Designing a nanobody against archaeal translation initiation factor 1A

A lone tryptophan, set in a loop beside a glutamate, is the most distinctive residue of this site on archaeal translation initiation factor 1A. The binder is a nanobody with three recognition loops, CDR1, CDR2 and CDR3.

Target sequence: MGKRQIKNESALKKIKLPETQEEMFGRVIKMMGGENVMVKCSDNIARRGRIRGKLKRRVWIRDNDVVIIAPWEFGKEQRGDILWRYTLPQVDWLKQNKYIPLDF

Starting nanobody: QVQLVESGGGLVQAGGSLRLSCAASGATFSTLAMTWFRQAPGKEREFVAAVRSSGRTTTYLPSVKGRFTISRDNAKNTVYLQMSSLKPEDTAVYYCGGVRPGAFFTASFIDYWGQGTQVTVSS

Predicted complex (target, then binder):
């Protein structure tokens, strides 16, 4: 157990954020079975998100979860890869720190 | 840190065309989405167009879709707004904006702003 809290940029890196412009926030609106979910992305496009293997084993993704999605840039199908799922406290942090709108 | 400088504004007759440029200096232009906003007198800044870092994905204000085209040249660190079929209601100061990955295209989420360039469309 640490003896003190350290508040700096290093602590902020514990929360995963979109790293490239192609990565964006989204909200799961429907479970599609298997490794797929339907995600309404921050650009208002609904995309079929594929849950990556390591993430699938570590967390359960459910309706209304906030995620990071990396959309596929090619093709006419609206698809992407799910890179991260936030817990409710993490979603609150994102709102407080102005990464997502308060009404998201 | 990124600095943005707009150019290409001016006076143009209705129905005319104008091309705005926004030159970026500083690191990380290639990782940002680039946007154009505009502000008419007495109004809030209004989103006009955005292009994501690859140059392939664009989004437009409905009232300008089909008339305006945003594009970017990552080799020159420049973003463009080609405006055609201009109307008097397009009169505004146009601002270039840069936004970090994942962010929303609203004025409060823009990380970097240019100084603006005036576009005036006469009837």
């Amino acid at each position: 157990m640490g003896k003190r809290q350290i508040k700096n940029e290093s602590a902020l890196k514990k929360i995963k954020l979109p790293e490239t412009q192609e990565e964006m926030f989204g909200r799961v609106i429907k479970m599609m079975g298997g490794e797929n979910v339907m995600v309404k992305c921050s650009d208002n496009i609904a995309r079929r998100g594929r849950i990556r293997g390591k993430l699938k084993r570590r967390v359960w993704i459910r309706d209304n979860d906030v995620v990071i999605i990396a959309p596929w840039e090619f093709g006419k199908e609206q698809r992407g890869d799910i890179l991260w799922r936030y817990t409710l406290p993490q979603v609150d942090w994102l709102k407080q720190n102005k990464y997502i709108p308060l009404d998201f | 840190q990124v600095q943005l400088v707009e150019s290409g504004g001016g006076l143009v007759q209705a129905g005319g065309s104008l091309r705005l440029s926004c030159a970026a200096s500083g690191a990380t232009f290639s990782t940002l989405a680039m946007t154009w906003f505009r502000q008419a007198p007495g109004k809030e800044r209004e989103f006009v167009a955005a292009v994501r870092s690859s140059g392939r994905t664009t989004t437009y204000l409905p009232s300008v879709k089909g008339r305006f085209t945003i594009s970017r040249d990552n080799a020159k660190n420049t973003v463009y707004l080609q405006m055609s079929s201009l109307k008097p209601e397009d009169t505004a100061v146009y601002y270039c904006g840069g936004v970090r990955p994942g962010a929303f295209f609203t004025a409060s989420f823009i990380d970097y702003w240019g100084q603006g360039t005036q576009v005036t469309v006469s009837s």

All structures and binding outcomes here are computational estimates, and none has been measured. Numbering runs sequentially along each chain and follows no antibody scheme. Residues belong to the binder unless marked as the target's. Each round edits the incumbent, the best design so far.

Round 1. Problem: In which direction do P101W and F104L push predicted binding? Solution: Downward, so the starting design remains the incumbent. In CDR3, a rigid proline becomes a bulky tryptophan and an aromatic ring becomes a branched chain. Neither design can be placed reliably on the target, so contacts cannot explain the decline.

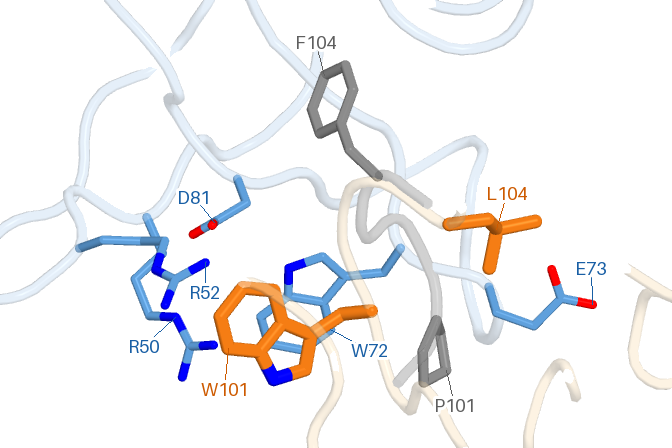
P101W and F104L near target Arg50, Trp72 and Glu73, with the old binder laid onto the new pose, old side chains in gray, new ones in orange and target residues in blue. The close-ups each come from a single predicted structure, whose polar contacts are dashed; the text counts only contacts that most of the models share.

Round 2. Problem: Up, down or flat: where is computed binding after F109Y? Solution: Down, and the edit is discarded. It adds a hydroxyl to a CDR3 ring, but the binder's position is uncertain both before and after, leaving the cause unknown.

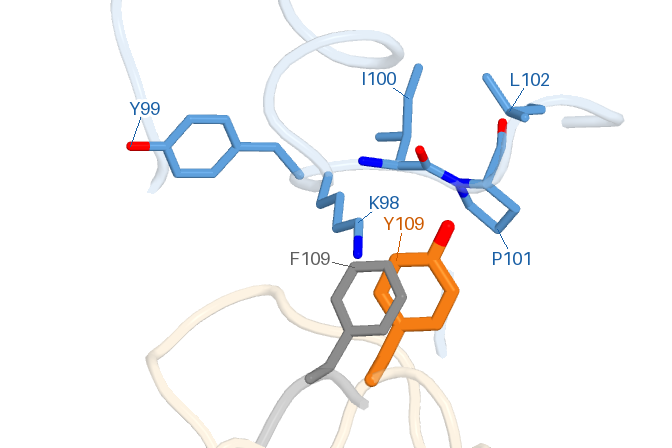
F109Y beside target Lys98, Tyr99, Ile100 and Pro101.

Round 3. Problem: Are G55L and F105Y likely to reinforce the interaction? Solution: Yes, the predicted gain is large, and both enter the incumbent. The previously unplaced binder now has a well-defined pose. Leu55 in CDR2 rests against target Glu22 and makes a backbone hydrogen bond to it, while Tyr105 in CDR3 lies against target Asp43. Leucine may add packing surface and restrain a loop that glycine leaves flexible, and tyrosine may suit a polar neighbour. Neither edit can be credited alone.

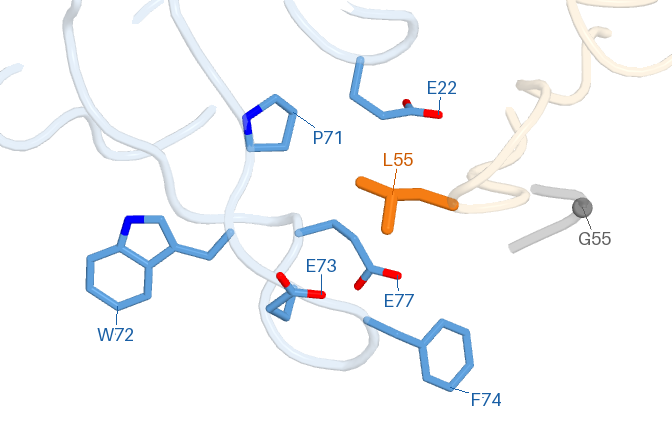
G55L near target Glu22, Trp72 and Glu73, with the old binder laid onto the new pose.

Round 4. Problem: Would dropping L32P from the panel mean missing a better binder? Solution: Yes, it is predicted to bind better, and it is kept. Leu32 in CDR1 has no consistent contact, whereas Pro32 grazes target Gln21. Ser30 gains a hydrogen bond to that glutamine, while Ser53 loses its bond to it and Pro101 stops leaning on it. Since proline's own contact is so light, its benefit may come from shaping the loop.

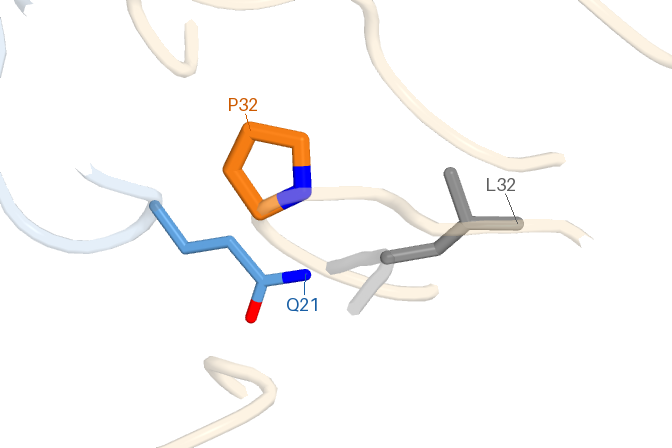
L32P beside target Gln21, with the old binder laid onto the new pose.

Round 5. Problem: Which way do S54T, A103S and S108A move modelled binding? Solution: Upward, and all three are carried forward. Thr54 in CDR2 retains serine's packing and backbone hydrogen bond with target Glu22 and adds a hydrogen bond to target Gln21, which also gains a backbone bond from Thr31. In CDR3, position 103 trades faint contacts with target Met24, Ser42 and Asp43 for a backbone hydrogen bond to that serine. Position 108 has no lasting contact either way. The added bonds plausibly explain the gain, though each edit's share is unknown.

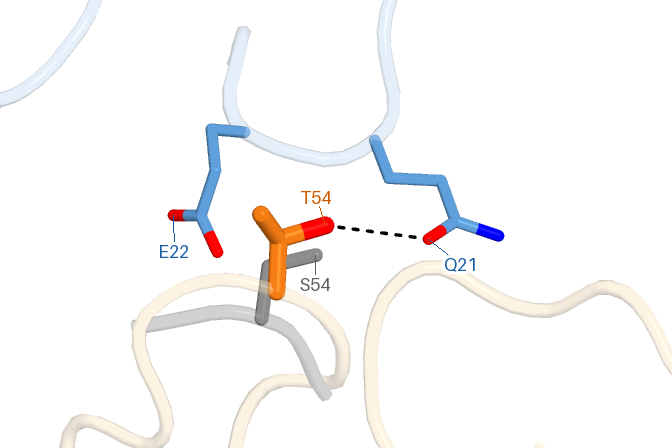
S54T beside target Gln21 and Glu22.

Round 6. Problem: Is predicted binding up, down or flat after L55I, S103V and F104Y? Solution: Far down, so the incumbent stands. In the incumbent, Leu55 lies against target Glu22 and Glu73, Ser103 bonds to target Ser42, and Phe104 nestles among the target's Phe25, Ser42, Ile100, Pro101 and its own Phe104. The variant has no trustworthy pose. Branching near the backbone could strain the loops, or a hydroxyl could suit that mostly nonpolar patch poorly.

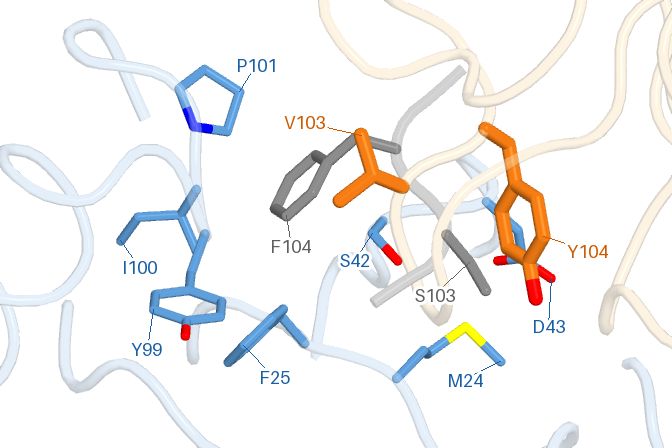
F104Y and S103V near target Phe25, Ser42 and Ile100, with the variant laid onto the earlier pose.

Round 7. Problem: Is the interaction likely to be strengthened by T57S and Y105F? Solution: No, it is predicted to be badly undermined, and neither edit stays. Thr57 in CDR2 brushes target Ile45, Arg47 and Glu77, while serine reaches only the last. Phe105 still rests on target Asp43, as tyrosine does. Elsewhere, Thr31 loses its backbone bond to target Gln21, and Leu55 parts from target Glu73. Removing a methyl and a hydroxyl may shift the wider fit, but the local changes hardly explain so large a fall.

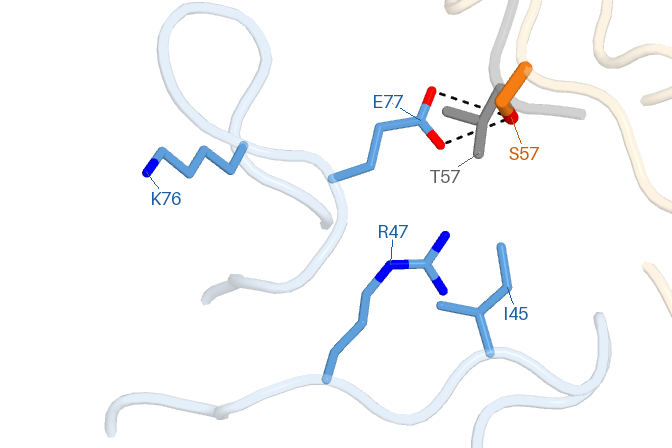
T57S near target Ile45, Arg47 and Glu77.

Round 8. Problem: If P32N and S53L are left out, is a better binder missed? Solution: No, computed binding declines steeply, so both go. Asn32 lies against target Gln21, as the incumbent's proline now does, but Leu53 gives up serine's light touch on target Gln21 and Glu22. Ser30's bond to target Gln21 and Leu55's contact with target Glu73 also disappear. A looser CDR1 or a bulkier CDR2 could be responsible.

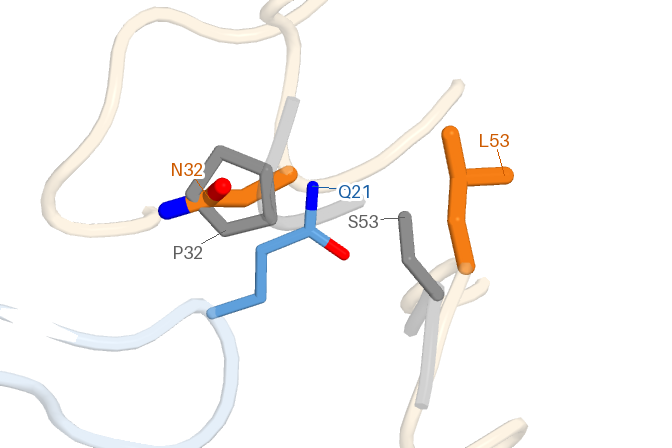
P32N and S53L beside target Gln21.

Round 9. Problem: In which direction does P32Q push expected binding? Solution: Downward, so Pro32 stays. Glutamine fails to keep proline's contact with target Gln21, and Ser30 again loses its bond there. Arg52 gains packing on target Glu22 and a hydrogen bond to its backbone, and Ser53 bonds to target Gln21, yet these do not compensate. Leucine, asparagine and glutamine at position 32 all go without the Ser30 bond, suggesting that proline holds CDR1 in a useful shape.

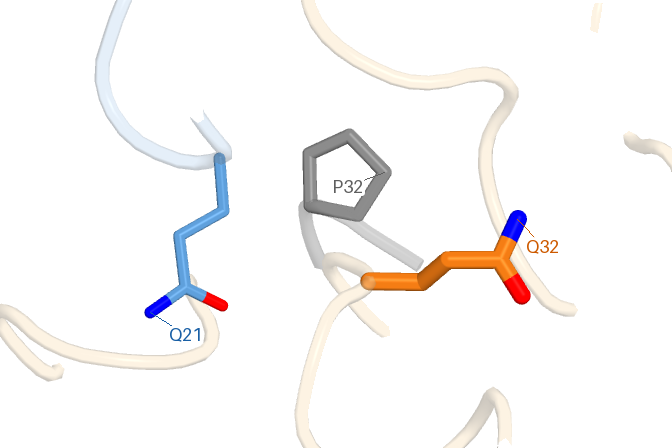
P32Q beside target Gln21.

Round 10. Problem: Up, down or flat: what is predicted for Y105A with F109E? Solution: Sharply down, and the incumbent holds. Tyr105 covers target Asp43, and Phe109 lies along target Lys98, Tyr99, Ile100 and Pro101. With both CDR3 rings gone, the binder finds no settled position. Alanine offers little surface and glutamate brings charge to a largely nonpolar stretch, so either could do the damage.

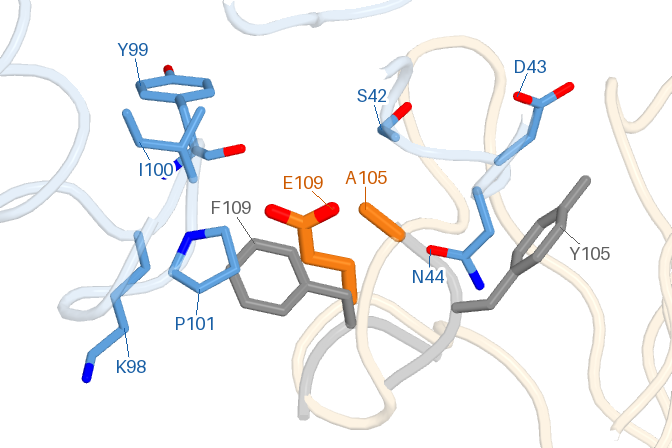
Y105A and F109E near target Asp43, Lys98 and Tyr99, with the variant laid onto the earlier pose.

Round 11. Problem: Are T31L and F104D likely to reinforce the interaction? Solution: No, it is expected to weaken greatly, and both are rejected. Thr31 in CDR1 has a backbone bond to target Gln21, and Phe104 occupies the patch around target Phe25 and Ile100. The variant cannot be placed with confidence. Burying aspartate's charge would probably be costly, although Leu31 may also contribute.

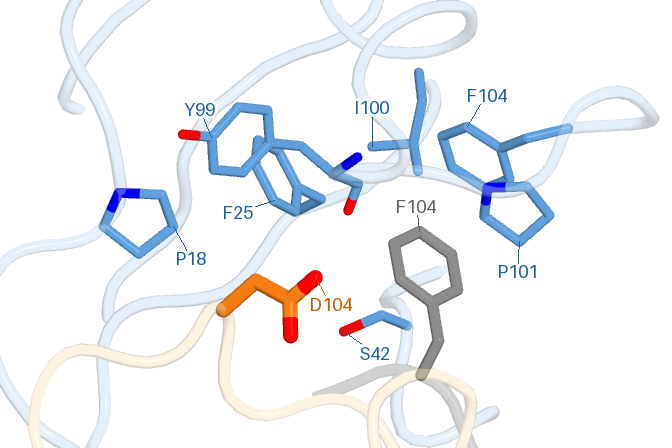
F104D near target Phe25, Ile100 and Pro101, with the variant laid onto the earlier pose.

Round 12. Problem: Would skipping R52K and F104Y mean passing over a better binder? Solution: No, modelled binding falls heavily, and the incumbent is unchanged. Arg52 in CDR2 forms a salt bridge with target Glu22, hydrogen-bonds to the backbone of target Gln21 and leans on target Met24. The variant's pose is unresolved. Lysine keeps the charge but lacks arginine's flat, multi-donor tip, which may matter here. However, F104Y also features in round 6, so the blame cannot be assigned.

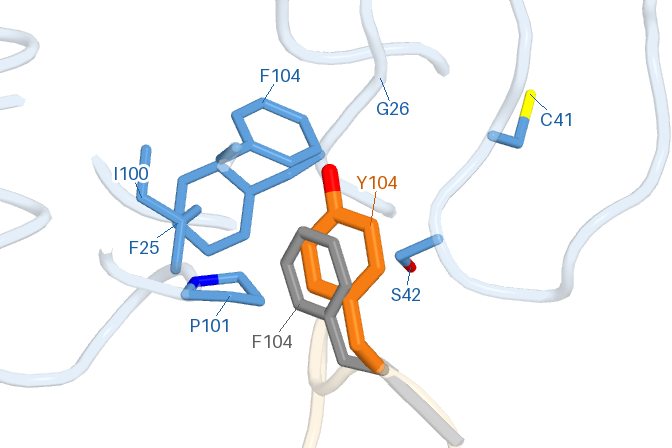
F104Y among target Phe25, Ser42, Ile100 and Pro101.

Round 13. Problem: Which way does R52Q send predicted binding? Solution: Downward, so Arg52 remains. Glutamine hydrogen-bonds to target Asp43 but surrenders arginine's contacts with target Gln21, Glu22 and Met24. This edit isolates the position, and it suggests that a shorter, neutral side chain cannot replace arginine's combination of reach, charge and hydrogen bonding.

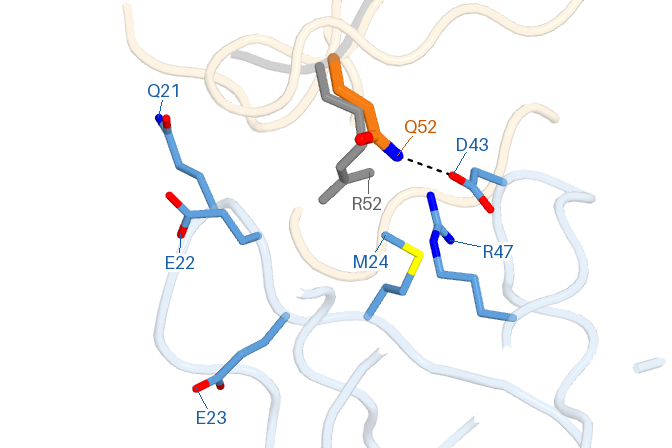
R52Q near target Gln21, Glu22, Met24 and Asp43.

Round 14. Problem: Does computed binding go up, go down or stay flat with R52F, L55Y and T58I? Solution: It goes far down, and none is retained. In the incumbent's CDR2, Arg52 and Leu55 both engage target Glu22, while Thr58 skims target Ile45. No dependable pose emerges for the variant. Losing the salt bridge and crowding the loop with rings are both plausible causes.

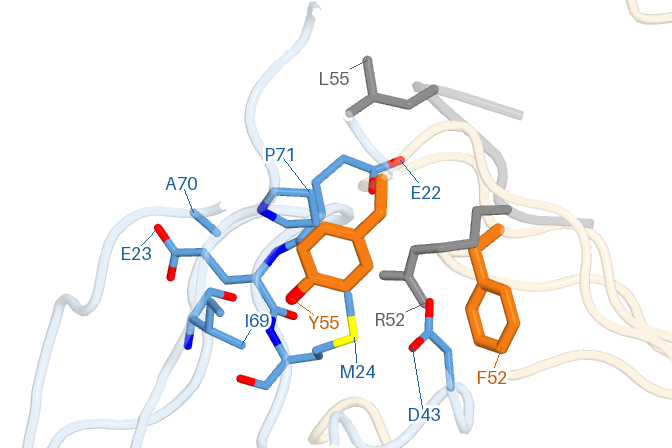
R52F and L55Y near target Glu22, Met24 and Pro71, with the variant laid onto the earlier pose.

Round 15. Problem: Is the interaction likely to be reinforced by S30A and G102L? Solution: No, the prediction is much weaker, and both are set aside. Ser30 in CDR1 hydrogen-bonds to target Gln21, and Gly102 in CDR3 makes a backbone bond to target Ser42. Where the variant sits is unclear. Alanine removes a bonding hydroxyl, and leucine may not fit where glycine lets the backbone approach closely.

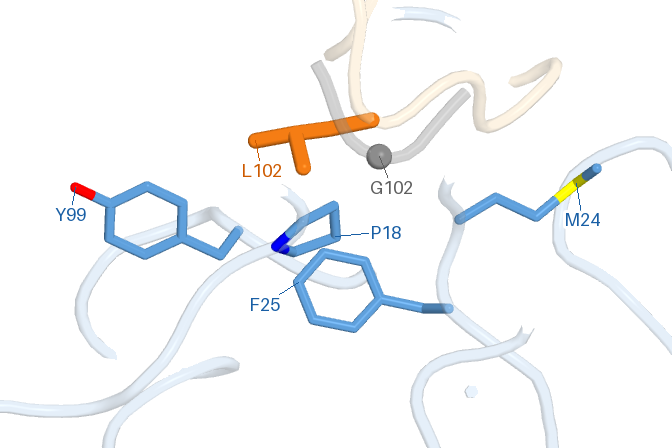
G102L near target Pro18, Met24, Phe25 and Tyr99.

Round 16. Problem: Suppose R56S, Y105F and F109N are dropped from the panel: is a better binder lost? Solution: No, predicted binding is far poorer, so the incumbent stays. Arg56 in CDR2 has no regular target partner, whereas Tyr105 meets target Asp43 and Phe109 spans target Lys98 to Pro101. The variant lacks a reliable placement. Small, polar asparagine seems a poor substitute for that ring, but its effect is not separated from the others.

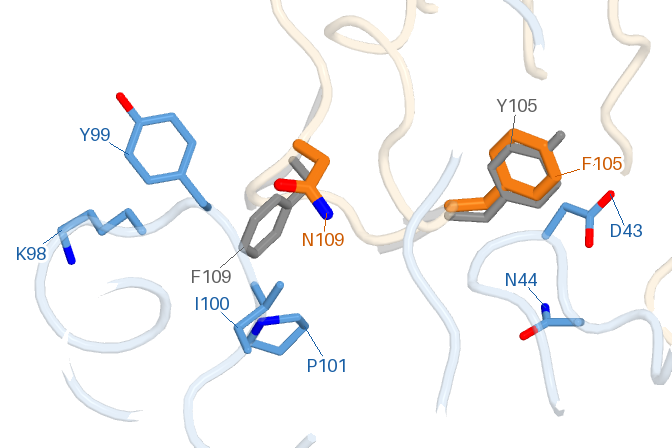
Y105F and F109N near target Asp43, Tyr99 and Pro101, with the variant laid onto the earlier pose.

Round 17. Problem: In which direction do R52D and S53N push modelled binding? Solution: Steeply downward, and neither is adopted. Arg52 pairs with target Glu22, while Ser53 lightly touches that residue and target Gln21. The variant yields no convincing pose. Reversing the charge at position 52 probably turns attraction into repulsion, with an unknown contribution from Asn53.

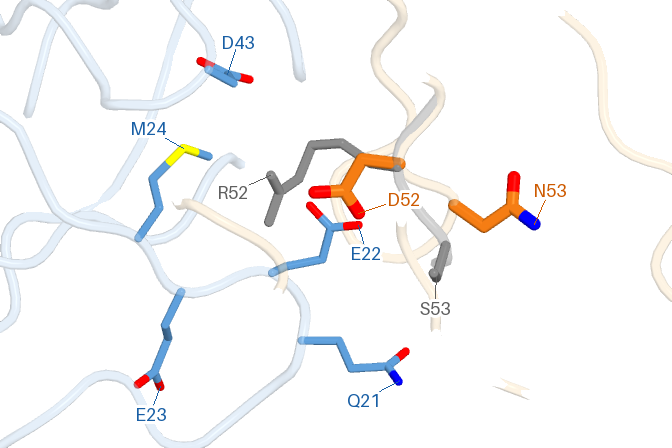
R52D and S53N near target Gln21, Glu22 and Asp43, with the variant laid onto the earlier pose.

Round 18. Problem: Up, down or flat: where is expected binding after F104R? Solution: Far down, so the binder keeps Phe104. Replacing the ring that sits among target Phe25, Ser42, Ile100, Pro101 and Phe104 is by itself enough to leave the pose undefined. The patch appears to prefer a nonpolar aromatic group, which also fits the losses in rounds that include leucine, tyrosine or aspartate here.

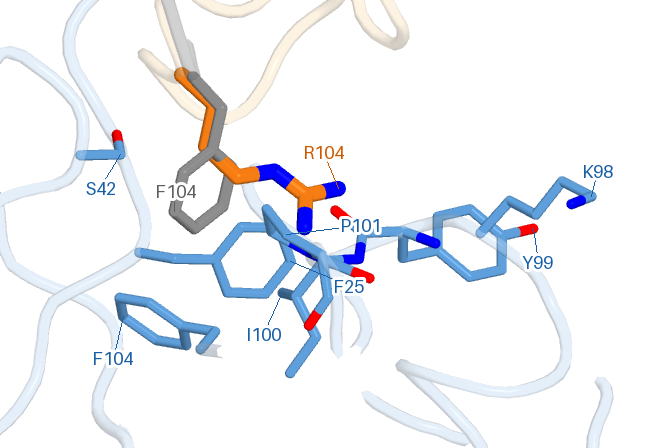
F104R near target Phe25, Ile100 and Phe104, with the variant laid onto the earlier pose.

Round 19. Problem: Are T54L, L55S and F109V likely to strengthen the interaction? Solution: No, it is predicted to suffer greatly, and the incumbent stands. Leu54 still rests on target Glu22 but lacks threonine's hydrogen bonds to it and to target Gln21. Ser55 only grazes target Glu22, losing leucine's backbone bond and its contact with target Glu73. Val109 merely brushes target Lys98 and Tyr99, where phenylalanine lies along the whole stretch. Thr31 also loses its bond to target Gln21. This general thinning apparently outweighs new packing of binder Pro101 on target Pro18.

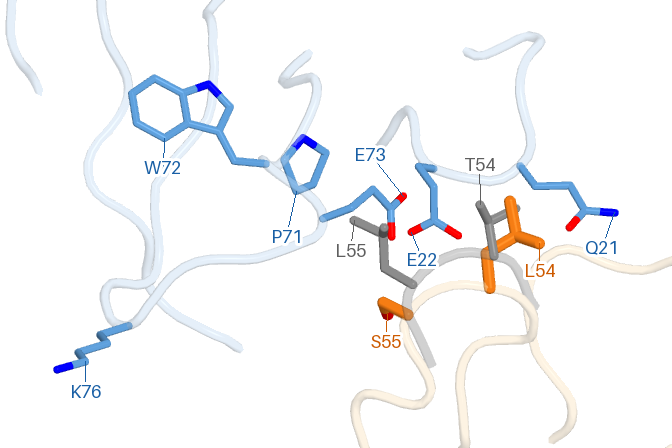
T54L and L55S near target Gln21, Glu22 and Glu73.

The best design overall is the one from round 5, which carries L32P, S54T, G55L, A103S, F105Y and S108A. It is predicted to bind far better than the start, with a confidently modelled interface.

Final nanobody: QVQLVESGGGLVQAGGSLRLSCAASGATFSTPAMTWFRQAPGKEREFVAAVRSTLRTTTYLPSVKGRFTISRDNAKNTVYLQMSSLKPEDTAVYYCGGVRPGSFYTAAFIDYWGQGTQVTVSS

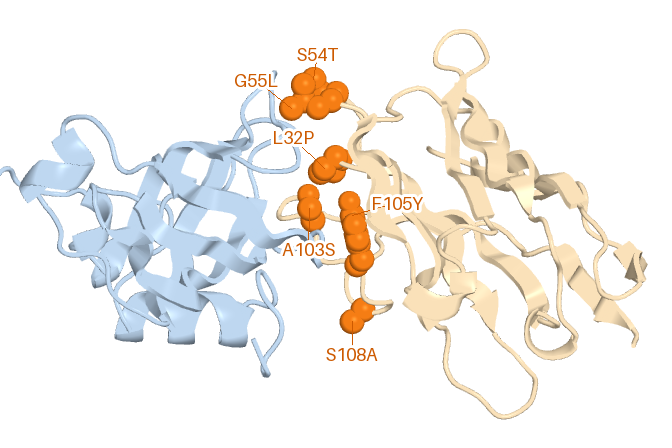
The whole final complex, with the target in pale blue, the binder in pale orange and side chains that differ from the start as orange spheres.

The predictions favor a binder that surrounds target Gln21 and Glu22 with polar contacts. In CDR1, Ser30 and Thr31 supply hydrogen bonds, apparently helped by a rigid proline at 32. In CDR2, the preference is for arginine at 52 to make the salt bridge, a small hydroxyl-bearing threonine at 54, and leucine at 55 to pack against target Glu22 and Glu73. Thr59 adds a bond to the backbone of target Asp43.

In CDR3, they favor phenylalanine at 104 for the nonpolar patch around target Phe25, phenylalanine at 109 along target Lys98 to Pro101, and tyrosine at 105 over target Asp43. Small residues at 102 and 103 make backbone bonds to target Ser42, and Arg100 bonds to the backbone of target Lys98.

Single edits give the clearest support for Pro32, Arg52 and Phe104, while the other preferences rest mostly on combined edits and modelled contacts. The predictions argue against putting charge in place of the CDR3 phenylalanines, shrinking the CDR3 rings, adding bulk where the backbone approaches the target, or assuming that a similar side chain will do the same job.